# Substitutions in a nanobody designed against ClpS

The target was the ATP-dependent Clp protease adaptor ClpS from a Saprospiraceae bacterium.

Target sequence: MSLEKTSTWESLESDVLIEENHGEVSEIIVYNDDVNTFDWVIECFMNVCNHSFEQAEQLSYLVHFKGRASVKVGVFSILRPMKDSLCEKGINAVIETVKA

Starting nanobody, numbered sequentially along the chain: QVQLQESGGGTVQPGGSLKLSCSAAPELTSRDAAMGWFRQAPGQEREFVAGIRLYSGSTYYADSVKGRFTISRDNAMNAVYLQMNSVKAEDTAVYYCAAADRPPLLRSPEEYDYWGQGTQVTVSS

The predicted pose of the binder on its target:
């Protein structure tokens, strides 16, 4: 499932082959919205992504003031349930492949 | 433009209790607004004591005051209170109320836009 404008990765065959060969790294990107409170975002990062309060506060700060942040890096299979849980909690989260 | 008024400072014996109050006028408007208490002893840097996010009610404390101090809010008035119990000599300081009408990093004094004038708390026998 390709989720956004980094669609410069149009060649899915190349992306899949690279991913399979090197255990391609992905990241969860969270975008700011006007619906979720600062505190709710912090709680979600702590509860879903296992961040400390301090780390979650910093990430929420970046999302709020910079518009987006990378909140977790890892292999896709580990990140997918986290991203789905964030989305279920109303967080605007997507997974992107970290460019090689 | 937001003015903070502190009250409740004074002298208290070790082990005693004291309640500080701080009100903001005009009201803070952000749902992510926060208020907090900092303190400063002579020759020391200003240190975080306790903070609260006004909308959610979430509270945070410095390790040195956990279990002894409680921060709370008045839901109608953008006011916060610091209940100080089991006070120790090391709690002697000027206590400052601080507020931000946007989400601050709670422990960082530079993140707060509005400050009270401070109220002295002295713990002595």

All structures and binding changes described here were computed, and none was measured.

Mutant 1 introduced P104V/E111S into the nanobody's CDR3. P104 had grazed the target's F38 and E57, while E111 lay against the target's Y61 and hydrogen-bonded to it. Predicted binding was greatly improved, and this mutant became the current lead. V104 kept the light contacts and also brushed Y61. S111 only skimmed that ring, and the nanobody's P103 lost contact with the target's F65. These contacts did not explain the gain, and neither substitution could be credited alone.

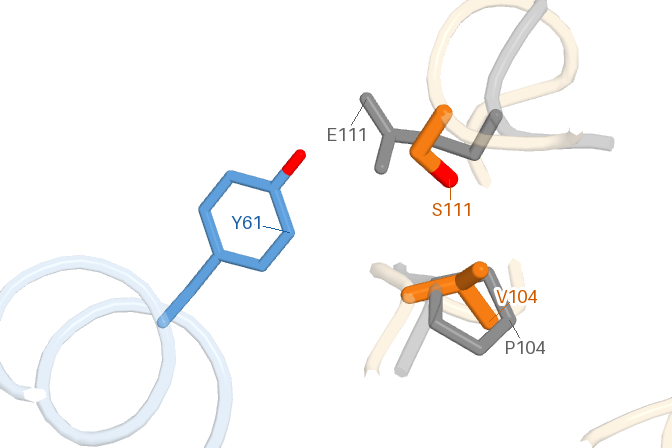
P104V/E111S beside the target's Y61, with old side chains in gray, new ones in orange and target residues in blue. Here and below, any dashes link polar atoms that lie close in one sampled model; the text counts only contacts that most of the models share.

Mutant 2 added V104Y/L106Y to the current lead. V104 sat lightly against the target's F38, E57 and Y61, and L106 made a backbone hydrogen bond to E57. The pair was predicted to impair binding severely. The model could not place the nanobody reliably, leaving no contacts to interpret. One or both rings may have been too bulky.

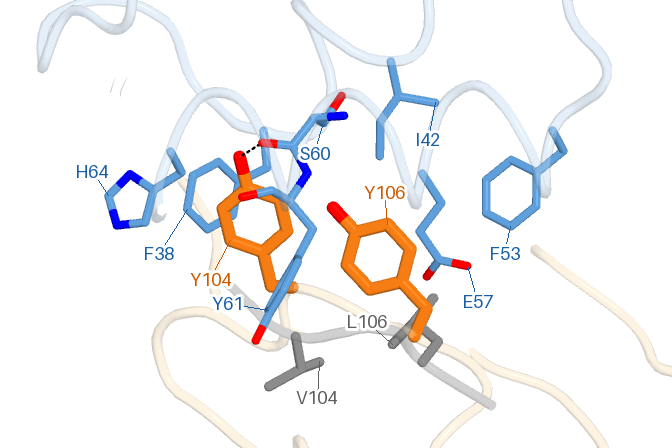
V104Y/L106Y with the target's F38, F53, E57 and Y61.

Mutant 3 was L106R, replacing the leucine whose backbone bonded to the target's E57. It came out far behind in the prediction. R106 kept that bond and formed salt bridges with the target's D39 and E57, but the nanobody's S58 lost its hydrogen bond to D39. Both acids already paired with the nanobody's R53, so another arginine may have disturbed an established network.

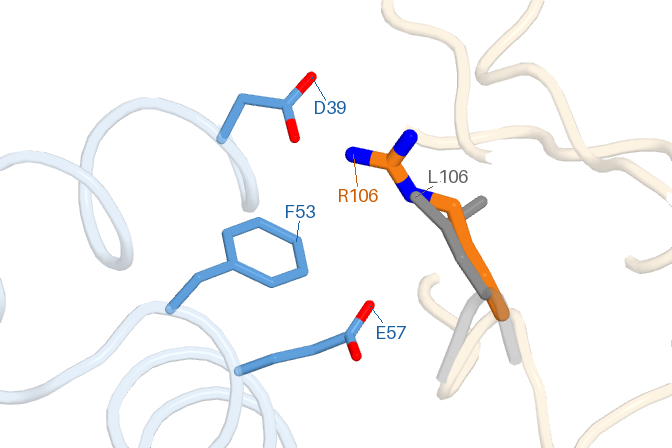
L106R with the target's D39, F53 and E57.

Mutant 4 combined Y60F in CDR2 with L105Y in CDR3. Y60 had rested on the target's F53, and L105 against its E57, Q58 and Y61. This was expected to be a much weaker binder, and its binding geometry was uncertain. Either the missing hydroxyl at 60 or the larger side chain at 105 could have been responsible.

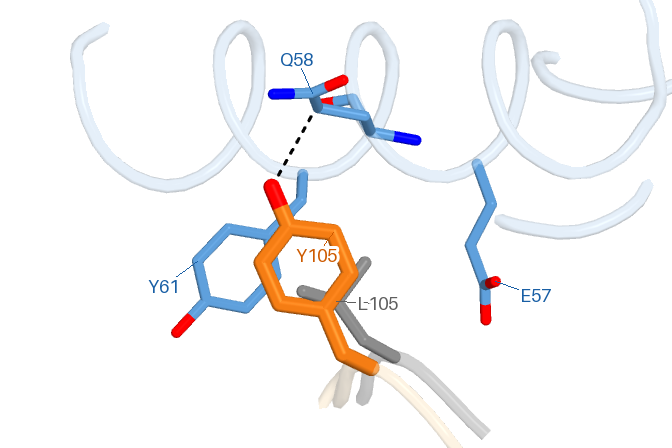
L105Y with the target's E57, Q58 and Y61.

Mutant 5 carried P103M/V104R. P103 had nestled against the target's F38 and H64, with V104 at the edge of F38, E57 and Y61. Predicted binding was sharply reduced, and no dependable complex emerged. Proline restricts the backbone, so losing it may have loosened CDR3, although a long, charged arginine beside aromatic rings was also suspect.

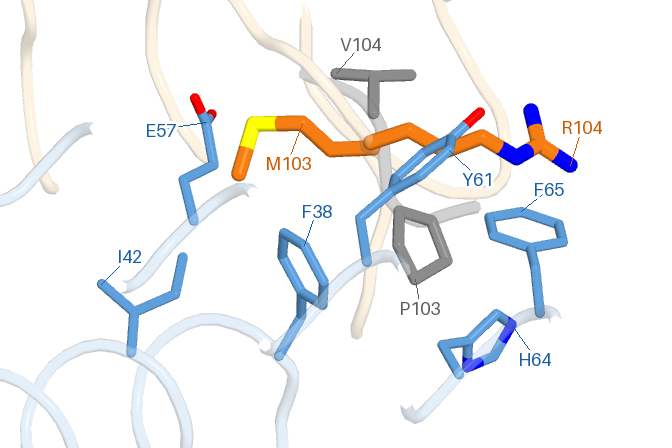
P103M/V104R overlaid on the earlier design's pose, with the target's F38, E57, Y61 and H64.

Mutant 6 was L106Y alone, at the position linked through its backbone to the target's E57. It was predicted to improve binding and became the current lead, now P104V/L106Y/E111S. Y106 preserved the backbone bond and gained contact with the target's F53, and this meeting of aromatic rings was the likely benefit. In hindsight, the loss in mutant 2 pointed to V104Y, alone or in combination with Y106.

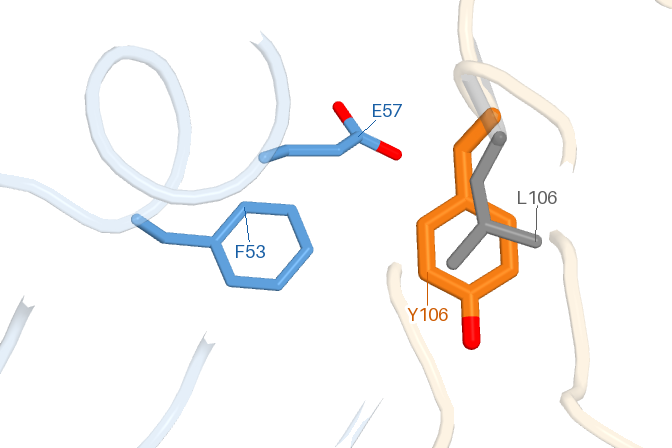
L106Y with the target's F53 and E57.

Mutant 7 made the CDR2 substitution S56E, where the serine had hydrogen-bonded to the target's D39. Predicted binding fell steeply, and the model settled on no trustworthy arrangement. Glutamate probably suited the site poorly because it exchanged a small hydrogen-bond donor for a longer side chain that would repel D39.

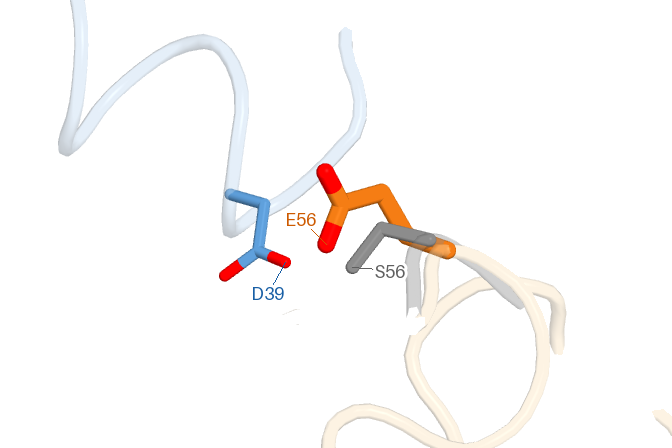
S56E overlaid on the earlier design's pose, with the target's D39.

Mutant 8, V104P/L105R, restored the original proline in place of the lightly engaged V104 and replaced the leucine lying along the target's E57, Q58 and Y61. It came out far behind the current lead in the prediction, with no reliable docking. Arginine might seem a natural partner for E57, but leucine may have been better at covering Y61 and the nonpolar stems of its neighbours. The reversion could also have contributed.

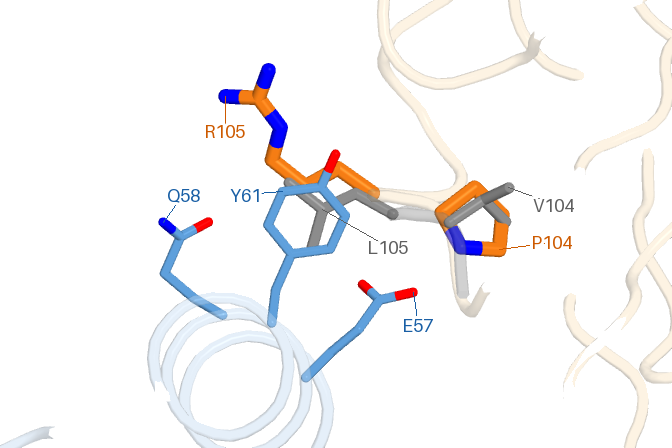
V104P/L105R overlaid on the earlier design's pose, with the target's E57, Q58 and Y61.

Mutant 9 brought in P103Q/V104N. In the current lead, P103 touched the target's F38, H64 and once again F65, while V104 skirted F38, E57 and Y61. The substitutions were predicted to impair binding greatly, and the interface could not be defined. Polar amides plausibly made poor partners for this largely aromatic surface.

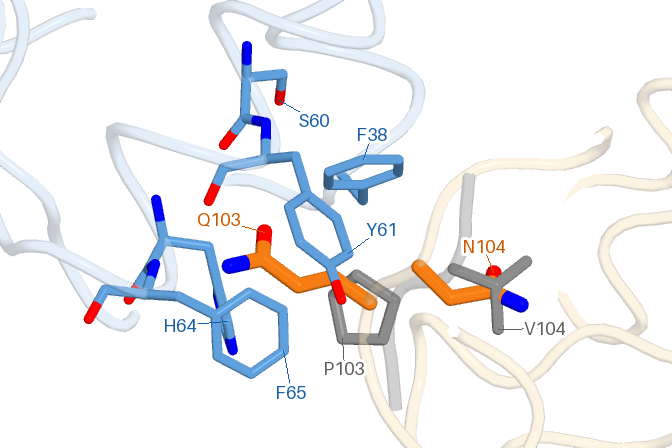
P103Q/V104N overlaid on the earlier design's pose, with the target's F38, Y61, H64 and F65.

Mutant 10 paired P103M with L105N. The proline had met the target's F38, H64 and F65, and the leucine its E57, Q58 and Y61. A much weaker binder was expected, and its position on the target was unresolved. Methionine retained hydrophobicity without proline's rigidity, while asparagine was more polar than leucine. Either difference might have mattered.

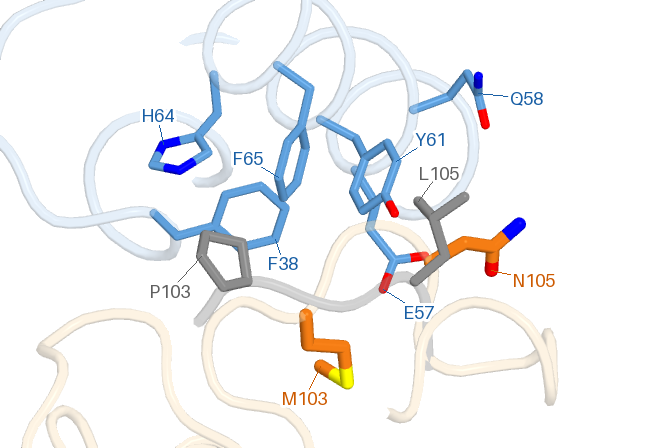
P103M/L105N overlaid on the earlier design's pose, with the target's F38, E57, Q58, Y61, H64 and F65.

Mutant 11 was R31D/L105R. In CDR1, R31 had hydrogen-bonded to the backbone of the target's D34 and V35 and leaned on T37, while L105 covered E57, Q58 and Y61. Predicted binding was heavily reduced, without a credible bound structure. Aspartate at 31 would bring negative charge toward an acidic loop, but its effect could not be separated from that of L105R.

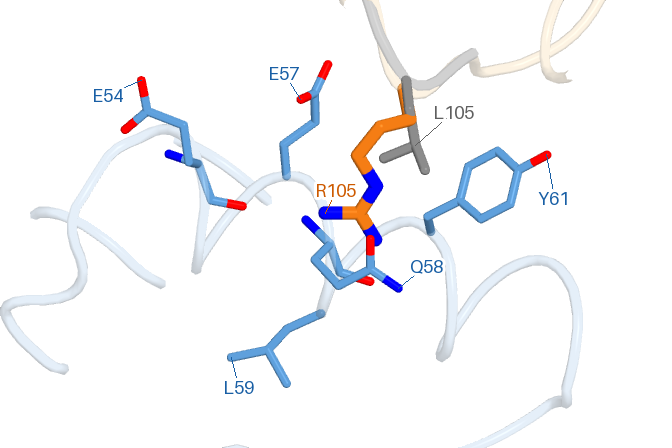
L105R overlaid on the earlier design's pose, with the target's E54, E57, Q58 and Y61.

Mutant 12, R31I/P103Y, replaced both the arginine that engaged the target's D34, V35 and T37 and the proline set against F38, H64 and F65. It trailed badly in the prediction, and its placement was doubtful. Isoleucine's side chain could donate no hydrogen bonds, and tyrosine may have been too large for the proline's niche.

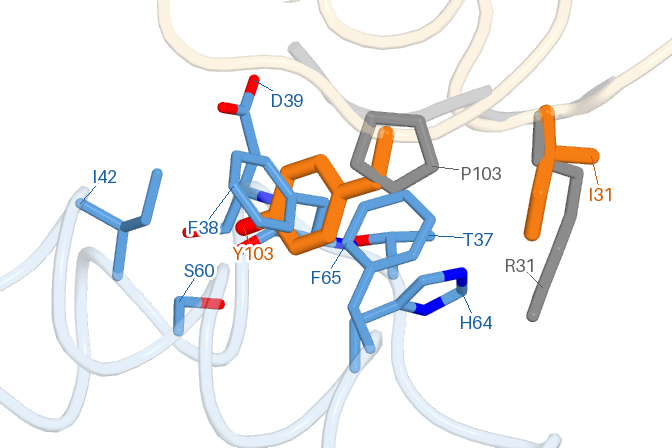
R31I/P103Y overlaid on the earlier design's pose, with the target's T37, F38, H64 and F65.

Mutant 13 was R53K in CDR2. R53 had pressed against the target's F38 and D39 and formed salt bridges with D39 and E57. Although it conserved the charge, the substitution was predicted to impair binding severely, and no convincing complex was found. Arginine's broad, flat guanidinium group could probably span the acids in a way that lysine's amine could not.

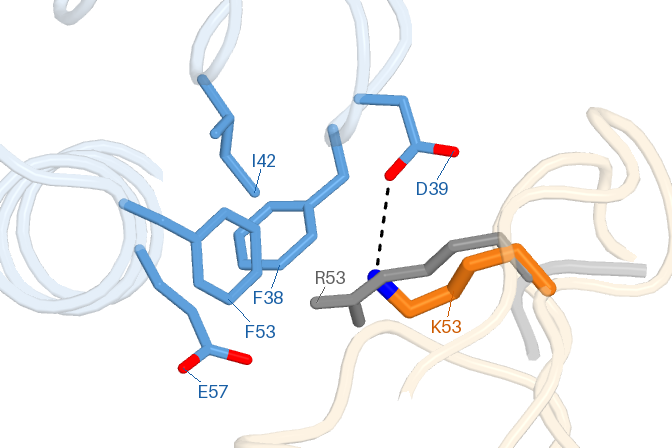
R53K with the target's F38, D39 and E57.

Mutant 14 carried L105R/Y106P. L105 had lain along the target's E57, Q58 and Y61, while Y106 touched F53 and bonded through its backbone to E57. Predicted binding was far lower, and the model gave no dependable interface. Proline lacks both an aromatic ring and a backbone NH, so it may have removed the interactions at 106. L105R again accompanied a large loss, though it was never tested alone.

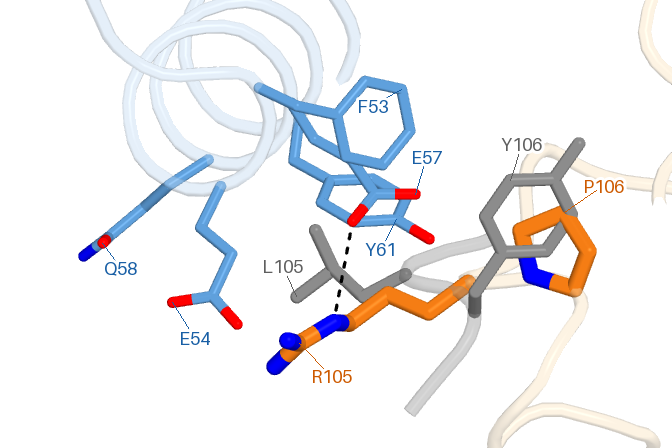
L105R/Y106P with the target's F53, E57, Q58 and Y61.

Mutant 15 joined D32S in CDR1 to S56D in CDR2. D32 had contacted the target's T37 and F38 and hydrogen-bonded to the F38 backbone, while S56 bonded to D39. The mutant was expected to bind much more weakly, and its orientation remained uncertain. An acid facing D39 echoed mutant 7, but the shorter side chain at 32 might also have lost its backbone partner.

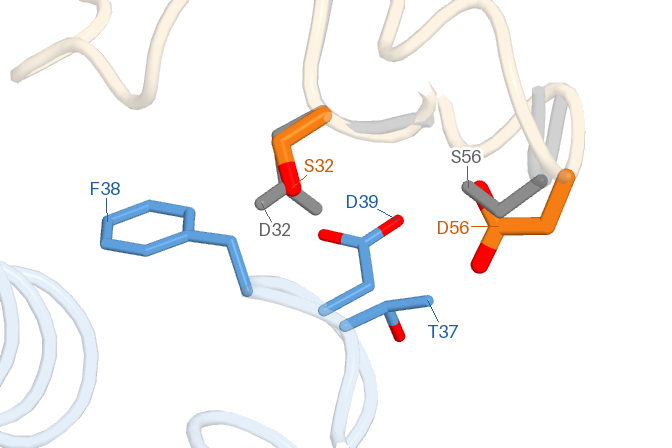
D32S/S56D overlaid on the earlier design's pose, with the target's T37, F38 and D39.

Mutant 16, S56R, put a positive charge where serine had hydrogen-bonded to the target's D39. It came out behind in the prediction, though by less than the acidic mutants. R56 lay against D39 with neither a hydrogen bond nor a salt bridge. The position therefore seemed to need a small, well-placed donor more than an opposite charge.

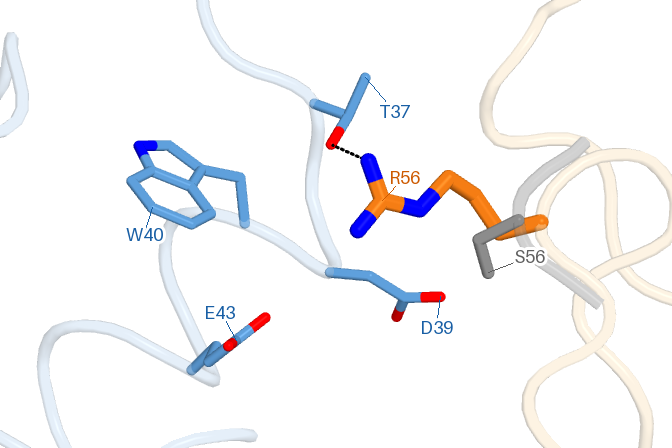
S56R with the target's T37, D39, W40 and E43.

Mutant 17 was Y55R/V104T. Y55 in CDR2 had no consistent contact with the target, and V104 only brushed its F38, E57 and Y61. Predicted binding was greatly reduced. R55 likewise found no steady partner, and T104 kept the same light contacts, so the contacts offered no explanation. Altered loop shape or added polarity at 104 remained possibilities.

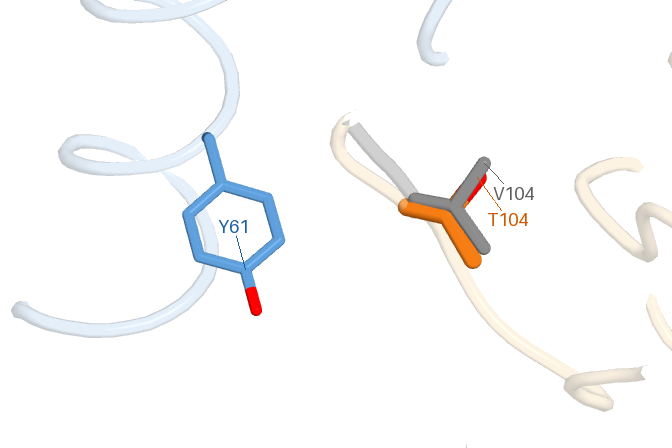
V104T with the target's Y61.

The best design overall was mutant 6, which carried P104V/L106Y/E111S and was predicted to bind far better than the starting nanobody. In its confidently modelled interface, S111 rested against the target's Y61, and the nanobody's Y60 also hydrogen-bonded to the target's E54.

Final sequence: QVQLQESGGGTVQPGGSLKLSCSAAPELTSRDAAMGWFRQAPGQEREFVAGIRLYSGSTYYADSVKGRFTISRDNAMNAVYLQMNSVKAEDTAVYYCAAADRPVLYRSPESYDYWGQGTQVTVSS

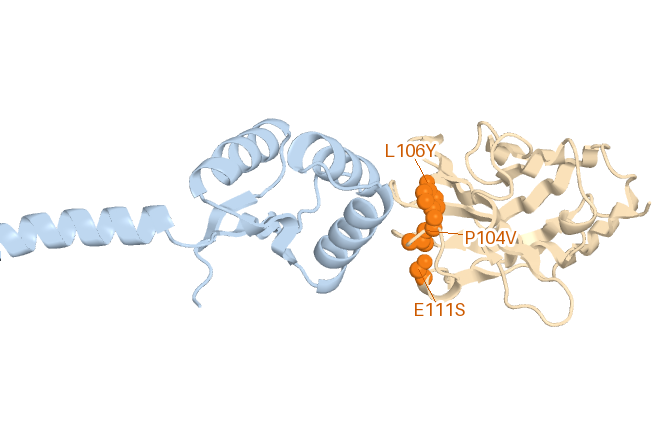
The final complex, with the target in pale blue, the nanobody in pale orange and the substituted side chains as orange spheres.

On the target's acidic side, the predictions favored precisely placed hydrogen bonds and salt bridges. The nanobody's R53 bridged D39 and E57, and small hydroxyl side chains at 56 and 58 bonded to D39. In CDR1, R31 and D32 held the target's backbone at D34, V35 and F38. Charge alone was not enough: R53K, S56R and L106R each reduced predicted binding, as did the acidic S56E.

On the target's aromatic surfaces, the predictions favored nonpolar contact of the right size. Tyrosines at nanobody positions 60 and 106 met F53, with the backbone of 106 bonded to E57. P103 fitted against F38, H64 and F65, R102 lay on F65, and L105 covered E57, Q58 and Y61. Valine at 104 and serine at 111 were favored as a pair. The predictions argued against bulky, polar or charged replacements at 103 to 105, although those were only ever tested alongside another substitution.